A binder for this bacterial glutaredoxin domain-containing protein faced a mixed chemical problem. The site combined nonpolar side chains that could be covered, loop backbone that could form hydrogen bonds, and charged groups that are costly to take out of water.

Target sequence: MTVKVFALSTCPYCRMTRKYLDENAVAYDVVEVDLLEGQARTDAIDEVKRLSGGSSFPVVIIGDEVIVGFNKKRIKELLGL

Starting nanobody (VHH): EVQLLESGGGEVQPGGSLRLSCAASGFTVSLRLMSWYRQAPGKQREWVSTILIDGDTYYAESVKGRFTISRDNAKNTLYLQMSSLRAEDTAVYYCATDDKLSVTVDLNGGMKYWGQGTLVTVKP

Predicted starting complex, target first:
């Protein structure tokens, strides 16, 4: 089960989400979209819009499921924590 | 209405310490996440630290171990204790919060409520 987090470096909800994953020893990839430049930034924004329908952060991808916003309950449910 | 007022900024030598205060009105600081941000001249504003409702704290890697966020619920005030200050810590520091139930930040948005800022200058 892969876990990926799209985040902003200035976003406390993104930090809260990552802390919850860290506390539960969940491995994940993170992309801090606001720190990207050029095509990498454009591609990340496009991917976020495709997956979540918008540009609000965090966006957590767990397998085929997409969570928009800080949502410990949903993360716990999907990962069996 | 939510109001935030920072104080405690000033000039300090490298290695020195300062405590910033953020007096809040219109809401209870212990019932919202509270954050510090900073903006150096010519740079983008960056996140510094957050304290959650449950008291958990978070820090940007650049300040971890040197800065401490805290609050005094009786005074409805947020604090940032800064120590081992460096020239790169020179910035205007802002406290900020969001609506009570918010769980996202938009790409082009930010925290909803901001103070006016307090300047911290660390001499070269």
């Amino acid at each position: 089960m892969t876990v990926k987090v799209f985040a902003l470096s200035t976003c406390p909800y993104c930090r809260m989400t990552r802390k919850y994953l860290d506390e539960n020893a969940v491995a994940y990839d993170v992309v801090e979209v606001d720190l990207l430049e050029g095509q990498a930034r454009t591609d990340a924004i496009d991917e976020v819009k495709r997956l979540s329908g918008g540009s609000s952060f965090p966006v957590v991808i767990i397998g085929d499921e997409v969570i928009v916003g800080f949502n410990k309950k949903r993360i716990k449910e999907l990962l069996g924590l | 209405e939510v109001q935030l007022l920072e104080s405690g900024g000033g000039e300090v030598q490298p290695g020195g310490s300062l405590r910033l205060s953020c007096a809040a009105s219109g809401f209870t600081v212990s019932l919202r996440l509270m954050s510090w941000y900073r903006q150096a001249p010519g740079k983008q504003r960056e996140w510094v630290s957050t304290i959650l409702i449950d008291g958990d704290t978070y820090y940007a890697e650049s300040v971890k171990g040197r800065f401490t966020i805290s609050r005094d619920n009786a005074k409805n005030t947020l604090y940032l204790q800064m120590s081992s200050l460096r020239a790169e810590d020179t910035a205007v520091y802002y406290c900020a919060t969001d609506d009570k139930l918010s769980v996202t930040v938009d790409l082009n948005g930010g925290m909803k409520y901001w103070g006016q800022g307090t300047l911290v200058t660390v001499k070269p």

All structures were computer models, and every effect on binding was predicted from them, not measured. Numbering runs sequentially along each chain, without an antibody scheme, and mutations always refer to the binder.

## Step 1: Thr50Asn

Thr50, in CDR2, only grazed the target's Pro12. Where Thr50Asn was made, predicted affinity slipped, and the starting design remained the incumbent, the best so far. Asparagine grazed the same proline, so the contacts did not explain the loss.

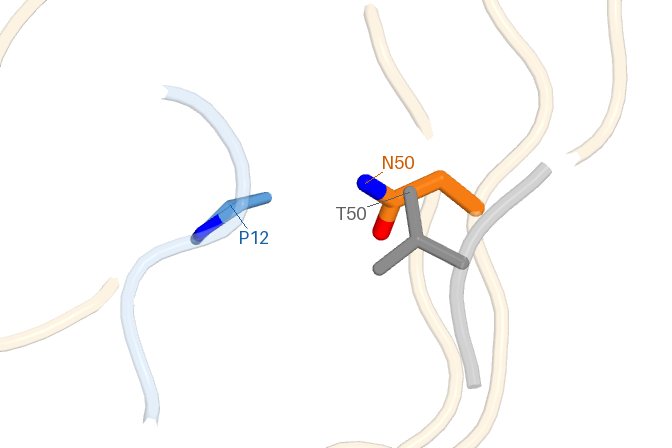
Thr50Asn beside target Pro12, with the old side chain in gray, the new one in orange and the target in blue. Here and below, any dashes link polar atoms that lie close in one sampled model; the text follows the consensus of the predictions, so the two can differ.

## Step 2: Asp106Gln

Asp106, in CDR3, hydrogen-bonded to the target's Ser55. In the Asp106Gln variant, predicted recognition of the target was intact, and the incumbent stayed. Glutamine bonded to the target's Ser56 instead, apparently an even exchange.

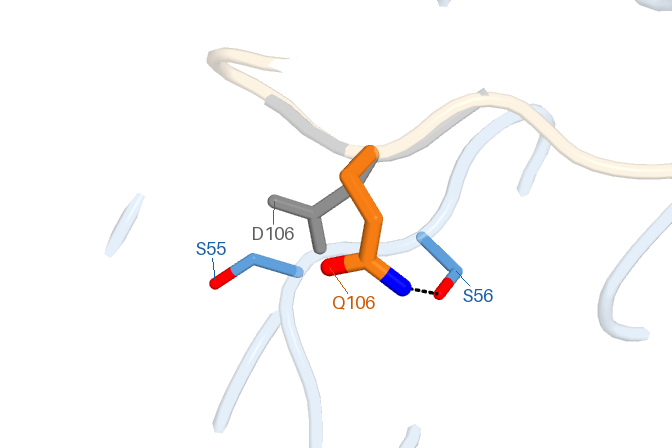
Asp106Gln with target Ser55 and Ser56.

## Step 3: Ser102Ile and Thr104Ala

In CDR3, Ser102 made a backbone hydrogen bond to the target's Tyr13, while Thr104 rested against target Ser56, Phe57 and Val68. Computationally, the binder carrying both mutations compared unfavorably with the incumbent and was dropped.

Both new residues made only glancing contact, the pose shifted, and binder Tyr37 lost its hydrogen bond to the backbone of target Thr10. Shortening residue 104 may have removed support for the loop, but neither mutation was tested alone.

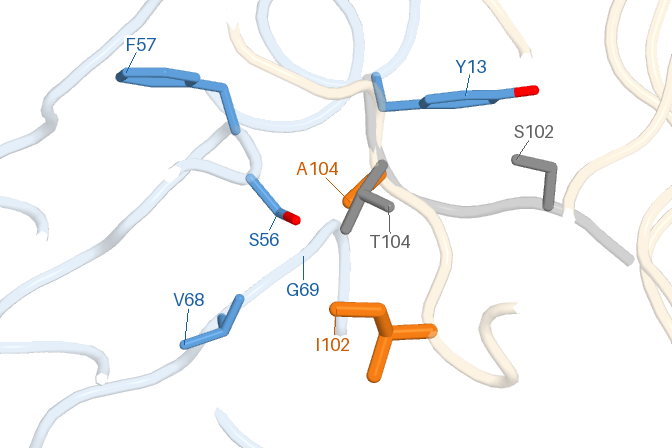
Ser102Ile and Thr104Ala with target Tyr13, Ser56, Phe57, Val68 and Gly69.

## Step 4: Asp98Leu

Asp98, in CDR3, lay against the target's Tyr13 and hydrogen-bonded to it. With Asp98Leu, the binder was predicted to bind far worse, so aspartate stayed. No reliable pose emerged, although leucine's inability to form that side-chain bond was a plausible cause.

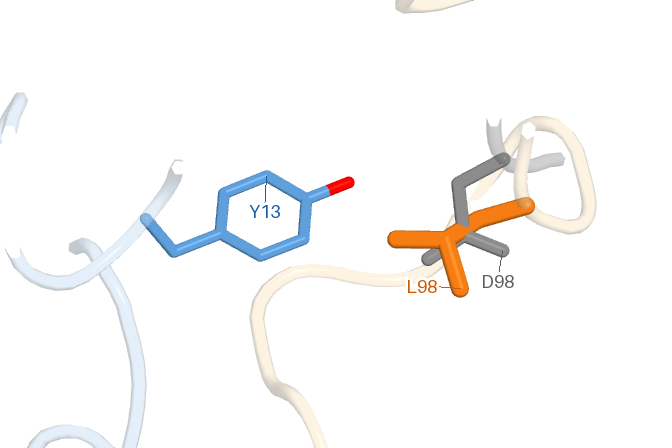
Asp98Leu with target Tyr13.

## Step 5: Asp98Met

The Asp98Met variant was built from the incumbent, replacing the same partner of target Tyr13 with a longer, flexible side chain. It was the weaker binder in the prediction and was set aside. Methionine kept the packing on the tyrosine but lost the hydrogen bond, suggesting that nonpolar contact could not replace it.

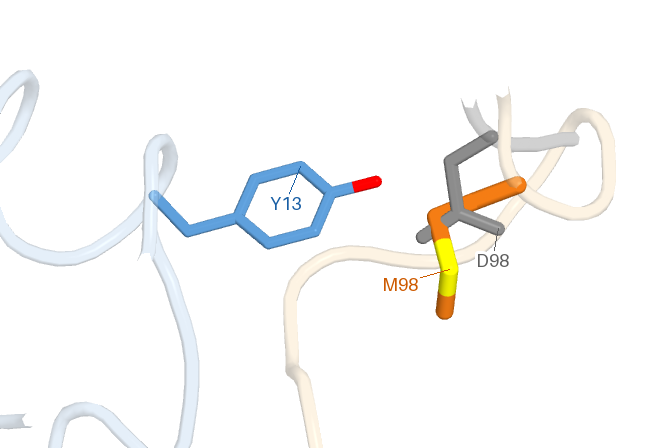
Asp98Met with target Tyr13.

## Step 6: Tyr58Asp and Val105Met

Tyr58, in CDR2, leaned on the target's Met16 and Lys19. Val105, in CDR3, touched target Cys11 and Tyr13 and shared a backbone hydrogen bond with Phe57. Put simply, the two mutations made the modelled binder stick far more tightly, and both entered the incumbent.

Asp58 kept the old contacts and added a salt bridge to target Arg15. Met105 kept valine's contacts and also reached target Leu8. A few neighboring CDR3 contacts were lost. Better charge matching, fuller nonpolar packing or both could have produced the gain.

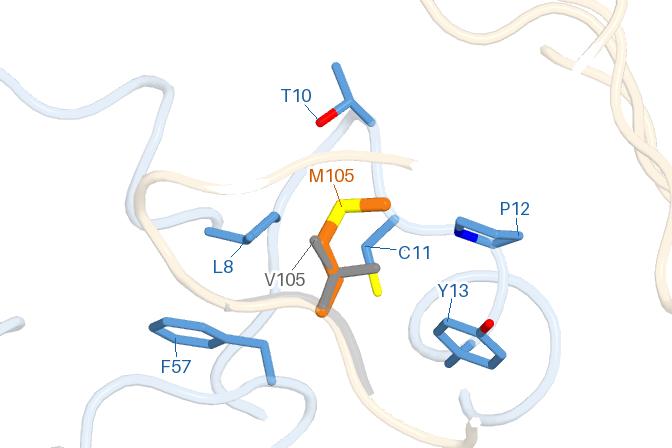
Val105Met with target Leu8, Thr10, Cys11, Pro12, Tyr13 and Phe57.

## Step 7: Thr104Ile and Asp106Tyr

Thr104 now touched the target's Ser56 and Val68, and Asp106 still bonded to its Ser55. Where Thr104Ile and Asp106Tyr were made together, predicted affinity fell sharply, and neither was kept. The variant could not be placed with confidence. Added bulk on both sides of binder Met105 may have unseated the loop, but this remained a guess.

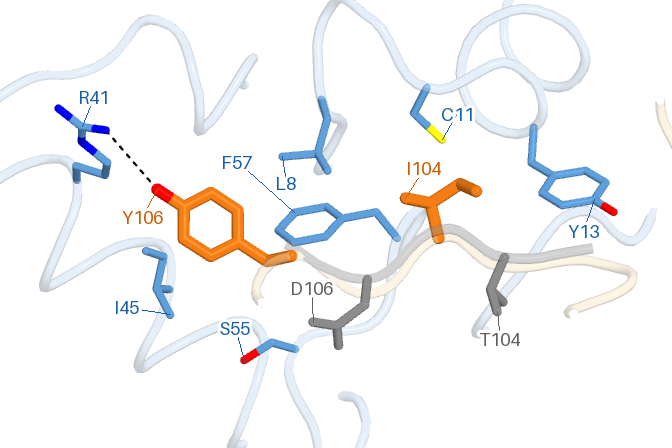
Thr104Ile and Asp106Tyr with target residues including Arg41, Ile45, Ser55 and Phe57.

## Step 8: Ser102Ala

In this incumbent, Ser102 hydrogen-bonded to the target's Tyr13. In the Ser102Ala variant, computed recognition was essentially unchanged, and serine stayed. Alanine merely brushed the tyrosine, so the bond probably contributed little.

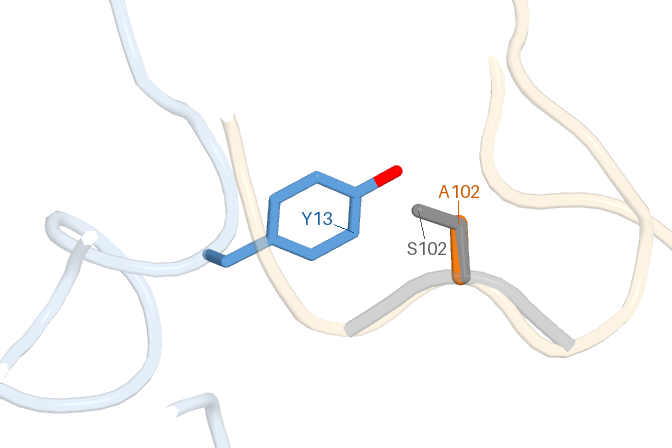
Ser102Ala with target Tyr13.

## Step 9: Lys100Glu

Lys100, in CDR3, had no lasting contact with the target. Computationally, the binder carrying Lys100Glu bound more favorably than the incumbent and replaced it.

Glutamate made no lasting contact either, while binder Ser102 traded its bond to target Tyr13 for simple packing. The contacts did not explain the gain, though the charge reversal may have suited the site's lysines and arginines at a distance.

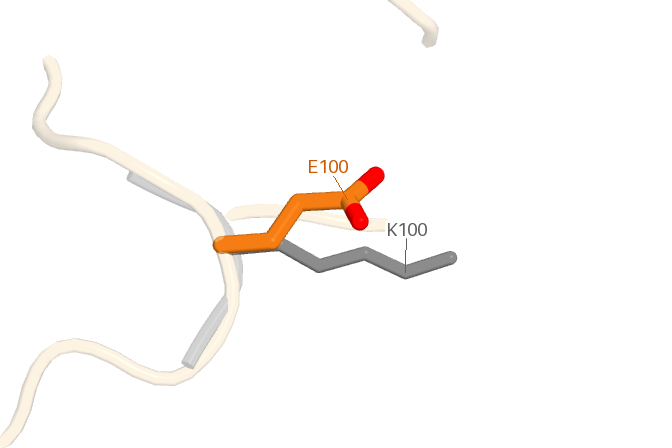
Lys100Glu, with no target residue near enough to be drawn.

## Step 10: Thr50Trp

Thr50 by now sat against the target's Pro12. With Thr50Trp, the binder was expected to bind far worse, and the incumbent stood.

Tryptophan spread over target Thr10, Cys11, Pro12 and Arg15, and new salt bridges appeared nearby. However, binder Tyr37 lost its hold on target Thr10, and binder Leu33 left target Tyr13. The large ring probably won its contacts by displacing more useful ones.

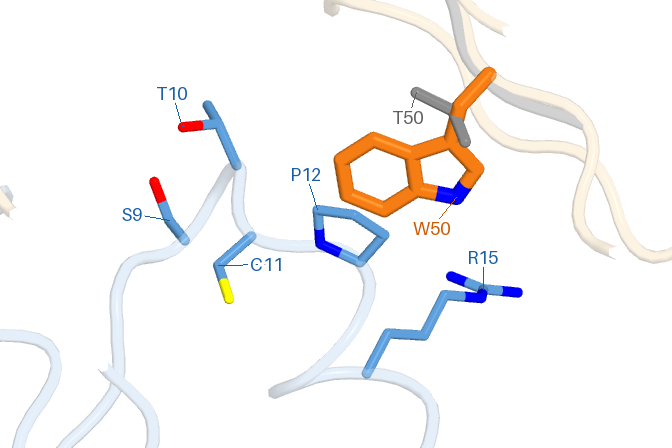
Thr50Trp, with the old binder laid onto the new pose, beside target Ser9, Thr10, Cys11, Pro12 and Arg15.

## Step 11: Asp98Leu

The Asp98Leu variant was rebuilt from the current incumbent, in which Asp98 still hydrogen-bonded to target Tyr13. It was predicted to be much the weaker binder and was discarded. Leucine lay against the tyrosine without bonding to it, while contacts elsewhere rearranged. The result again pointed to the value of that hydrogen bond.

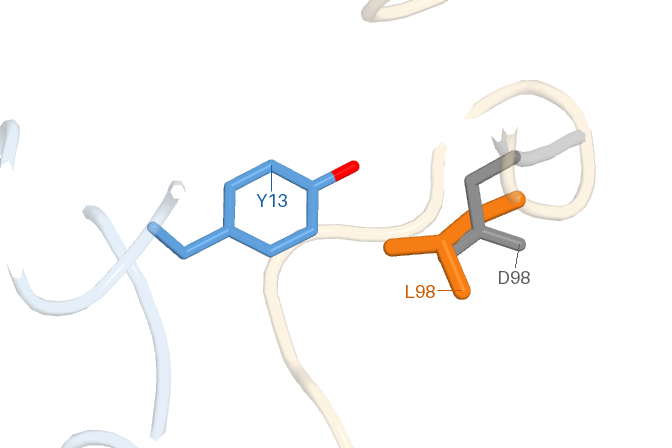
Asp98Leu beside target Tyr13.

## Step 12: Ser102Asp

Ser102 now rested on the target's Tyr13. Put simply, Ser102Asp left the modelled binder sticking about as before, and it was not adopted. Asp102 made a backbone hydrogen bond to the tyrosine, consistent with a position where the choice among small side chains mattered little.

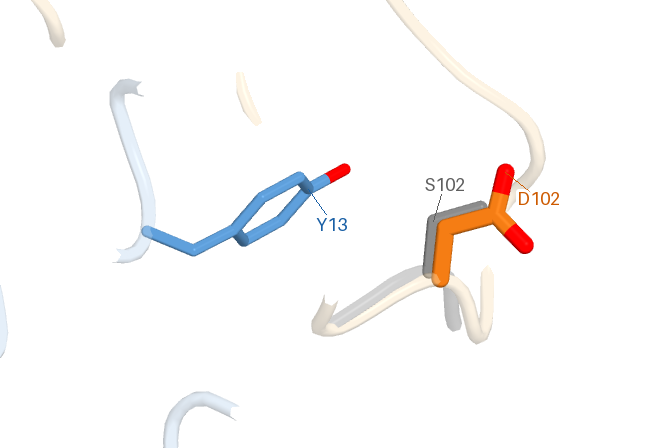
Ser102Asp with target Tyr13.

## Step 13: Ile53Pro

Ile53, in CDR2, made no persistent target contact. Where Ile53Pro was made, predicted affinity climbed, and this variant became the incumbent.

Proline also lacked persistent contact, but binder Thr50 reached target Met16 and binder Asp54 formed a salt bridge with target Lys72. Binder Ser102 lost its packing on target Tyr13. Proline restricts the backbone and may have held CDR2 in a shape that presented its neighbors better.

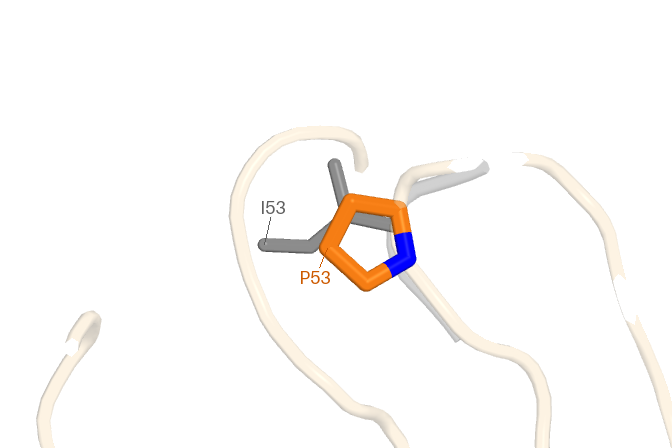
Ile53Pro, with no target residue close enough to be shown.

## Step 14: Asp106His

Asp106 had kept its hydrogen bond to the target's Ser55. In the Asp106His variant, predicted recognition was intact, and the incumbent was retained. Histidine touched that serine without the bond. Together with Asp106Gln, this suggested that negative charge was unnecessary here.

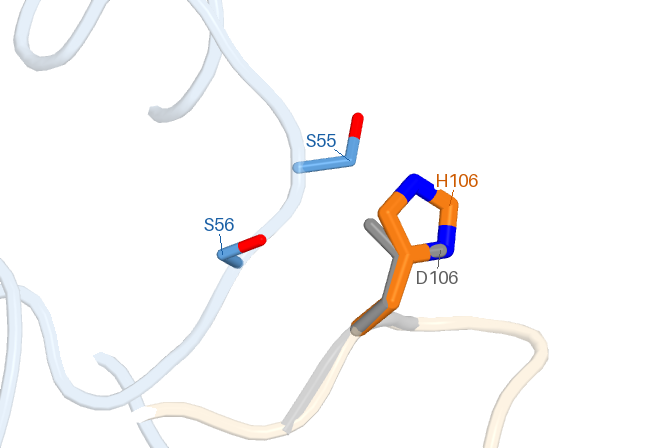
Asp106His with target Ser55 and Ser56.

## Step 15: Asp54Gln and Met105Lys

Asp54, in CDR2, paired with the target's Lys72. Met105 touched target Leu8 and Cys11 and bonded to the Phe57 backbone. Computationally, the double mutant bound far less favorably than the incumbent and was rejected.

Gln54 scarcely reached target Lys72, and binder Asp56 switched to that lysine from target Lys19. Lys105 kept the backbone bond and touched target Cys11 and Tyr13, but not Leu8. Removing a salt bridge and placing a charge in nonpolar surroundings could each have been costly, and their effects were not separated.

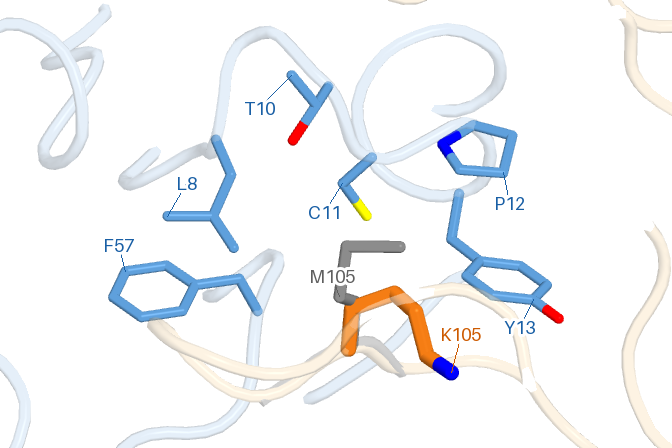
Met105Lys with target Leu8, Thr10, Cys11, Pro12, Tyr13 and Phe57.

## Step 16: Leu33Lys

Leu33, in CDR1, lay over the target's Pro12 and Tyr13. With Leu33Lys, the binder was predicted to bind far worse, so leucine stayed.

Lysine touched target Tyr13 and Met16 but left the proline. Binder Asp54 lost its salt bridge, although binder Asp58 regained one with target Arg15. A charged side chain was probably a poor cover for these two rings.

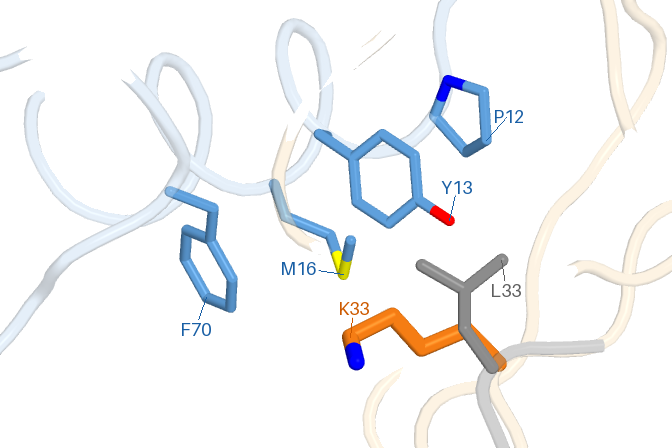
Leu33Lys with target Pro12, Tyr13, Met16 and Phe70.

## What the predictions favored

The best design came from step 13. It carried Ile53Pro, Tyr58Asp, Lys100Glu and Val105Met, and was predicted to bind far better than the start, with a confidently modelled interface.

Final sequence: EVQLLESGGGEVQPGGSLRLSCAASGFTVSLRLMSWYRQAPGKQREWVSTILPDGDTDYAESVKGRFTISRDNAKNTLYLQMSSLRAEDTAVYYCATDDELSVTMDLNGGMKYWGQGTLVTVKP

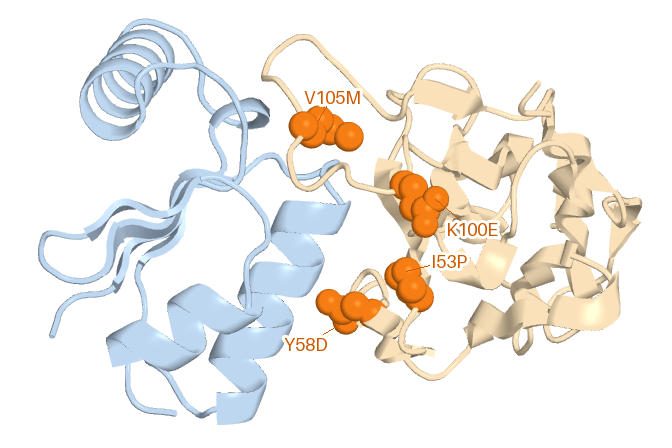
The final complex, with the target in pale blue, the binder in pale orange and side chains that differ from the start as orange spheres.

In this model, binder Val103, Met105 and Leu107 made backbone hydrogen bonds with target Phe70, Phe57 and Ser55, respectively, while framework Tyr37 and Trp47 held target Thr10. Around that foundation, the predictions favored a hydrogen-bonding aspartate at binder position 98 for target Tyr13, a nonpolar leucine at 33 and a compact threonine at 50. Methionine at 105 and aspartate at 58 were favored as a pair, although the latter's salt bridge was absent from the final model. Proline at 53 and glutamate at 100 helped without steady contact.

Binder position 102 tolerated alanine or aspartate, and 106 tolerated glutamine or histidine. The predictions argued against nonpolar residues at 98, lysine at 33, and asparagine or especially tryptophan at 50. On the evidence of paired mutations only, they also counselled caution about replacing Thr104, neutralizing Asp54 or putting lysine at 105.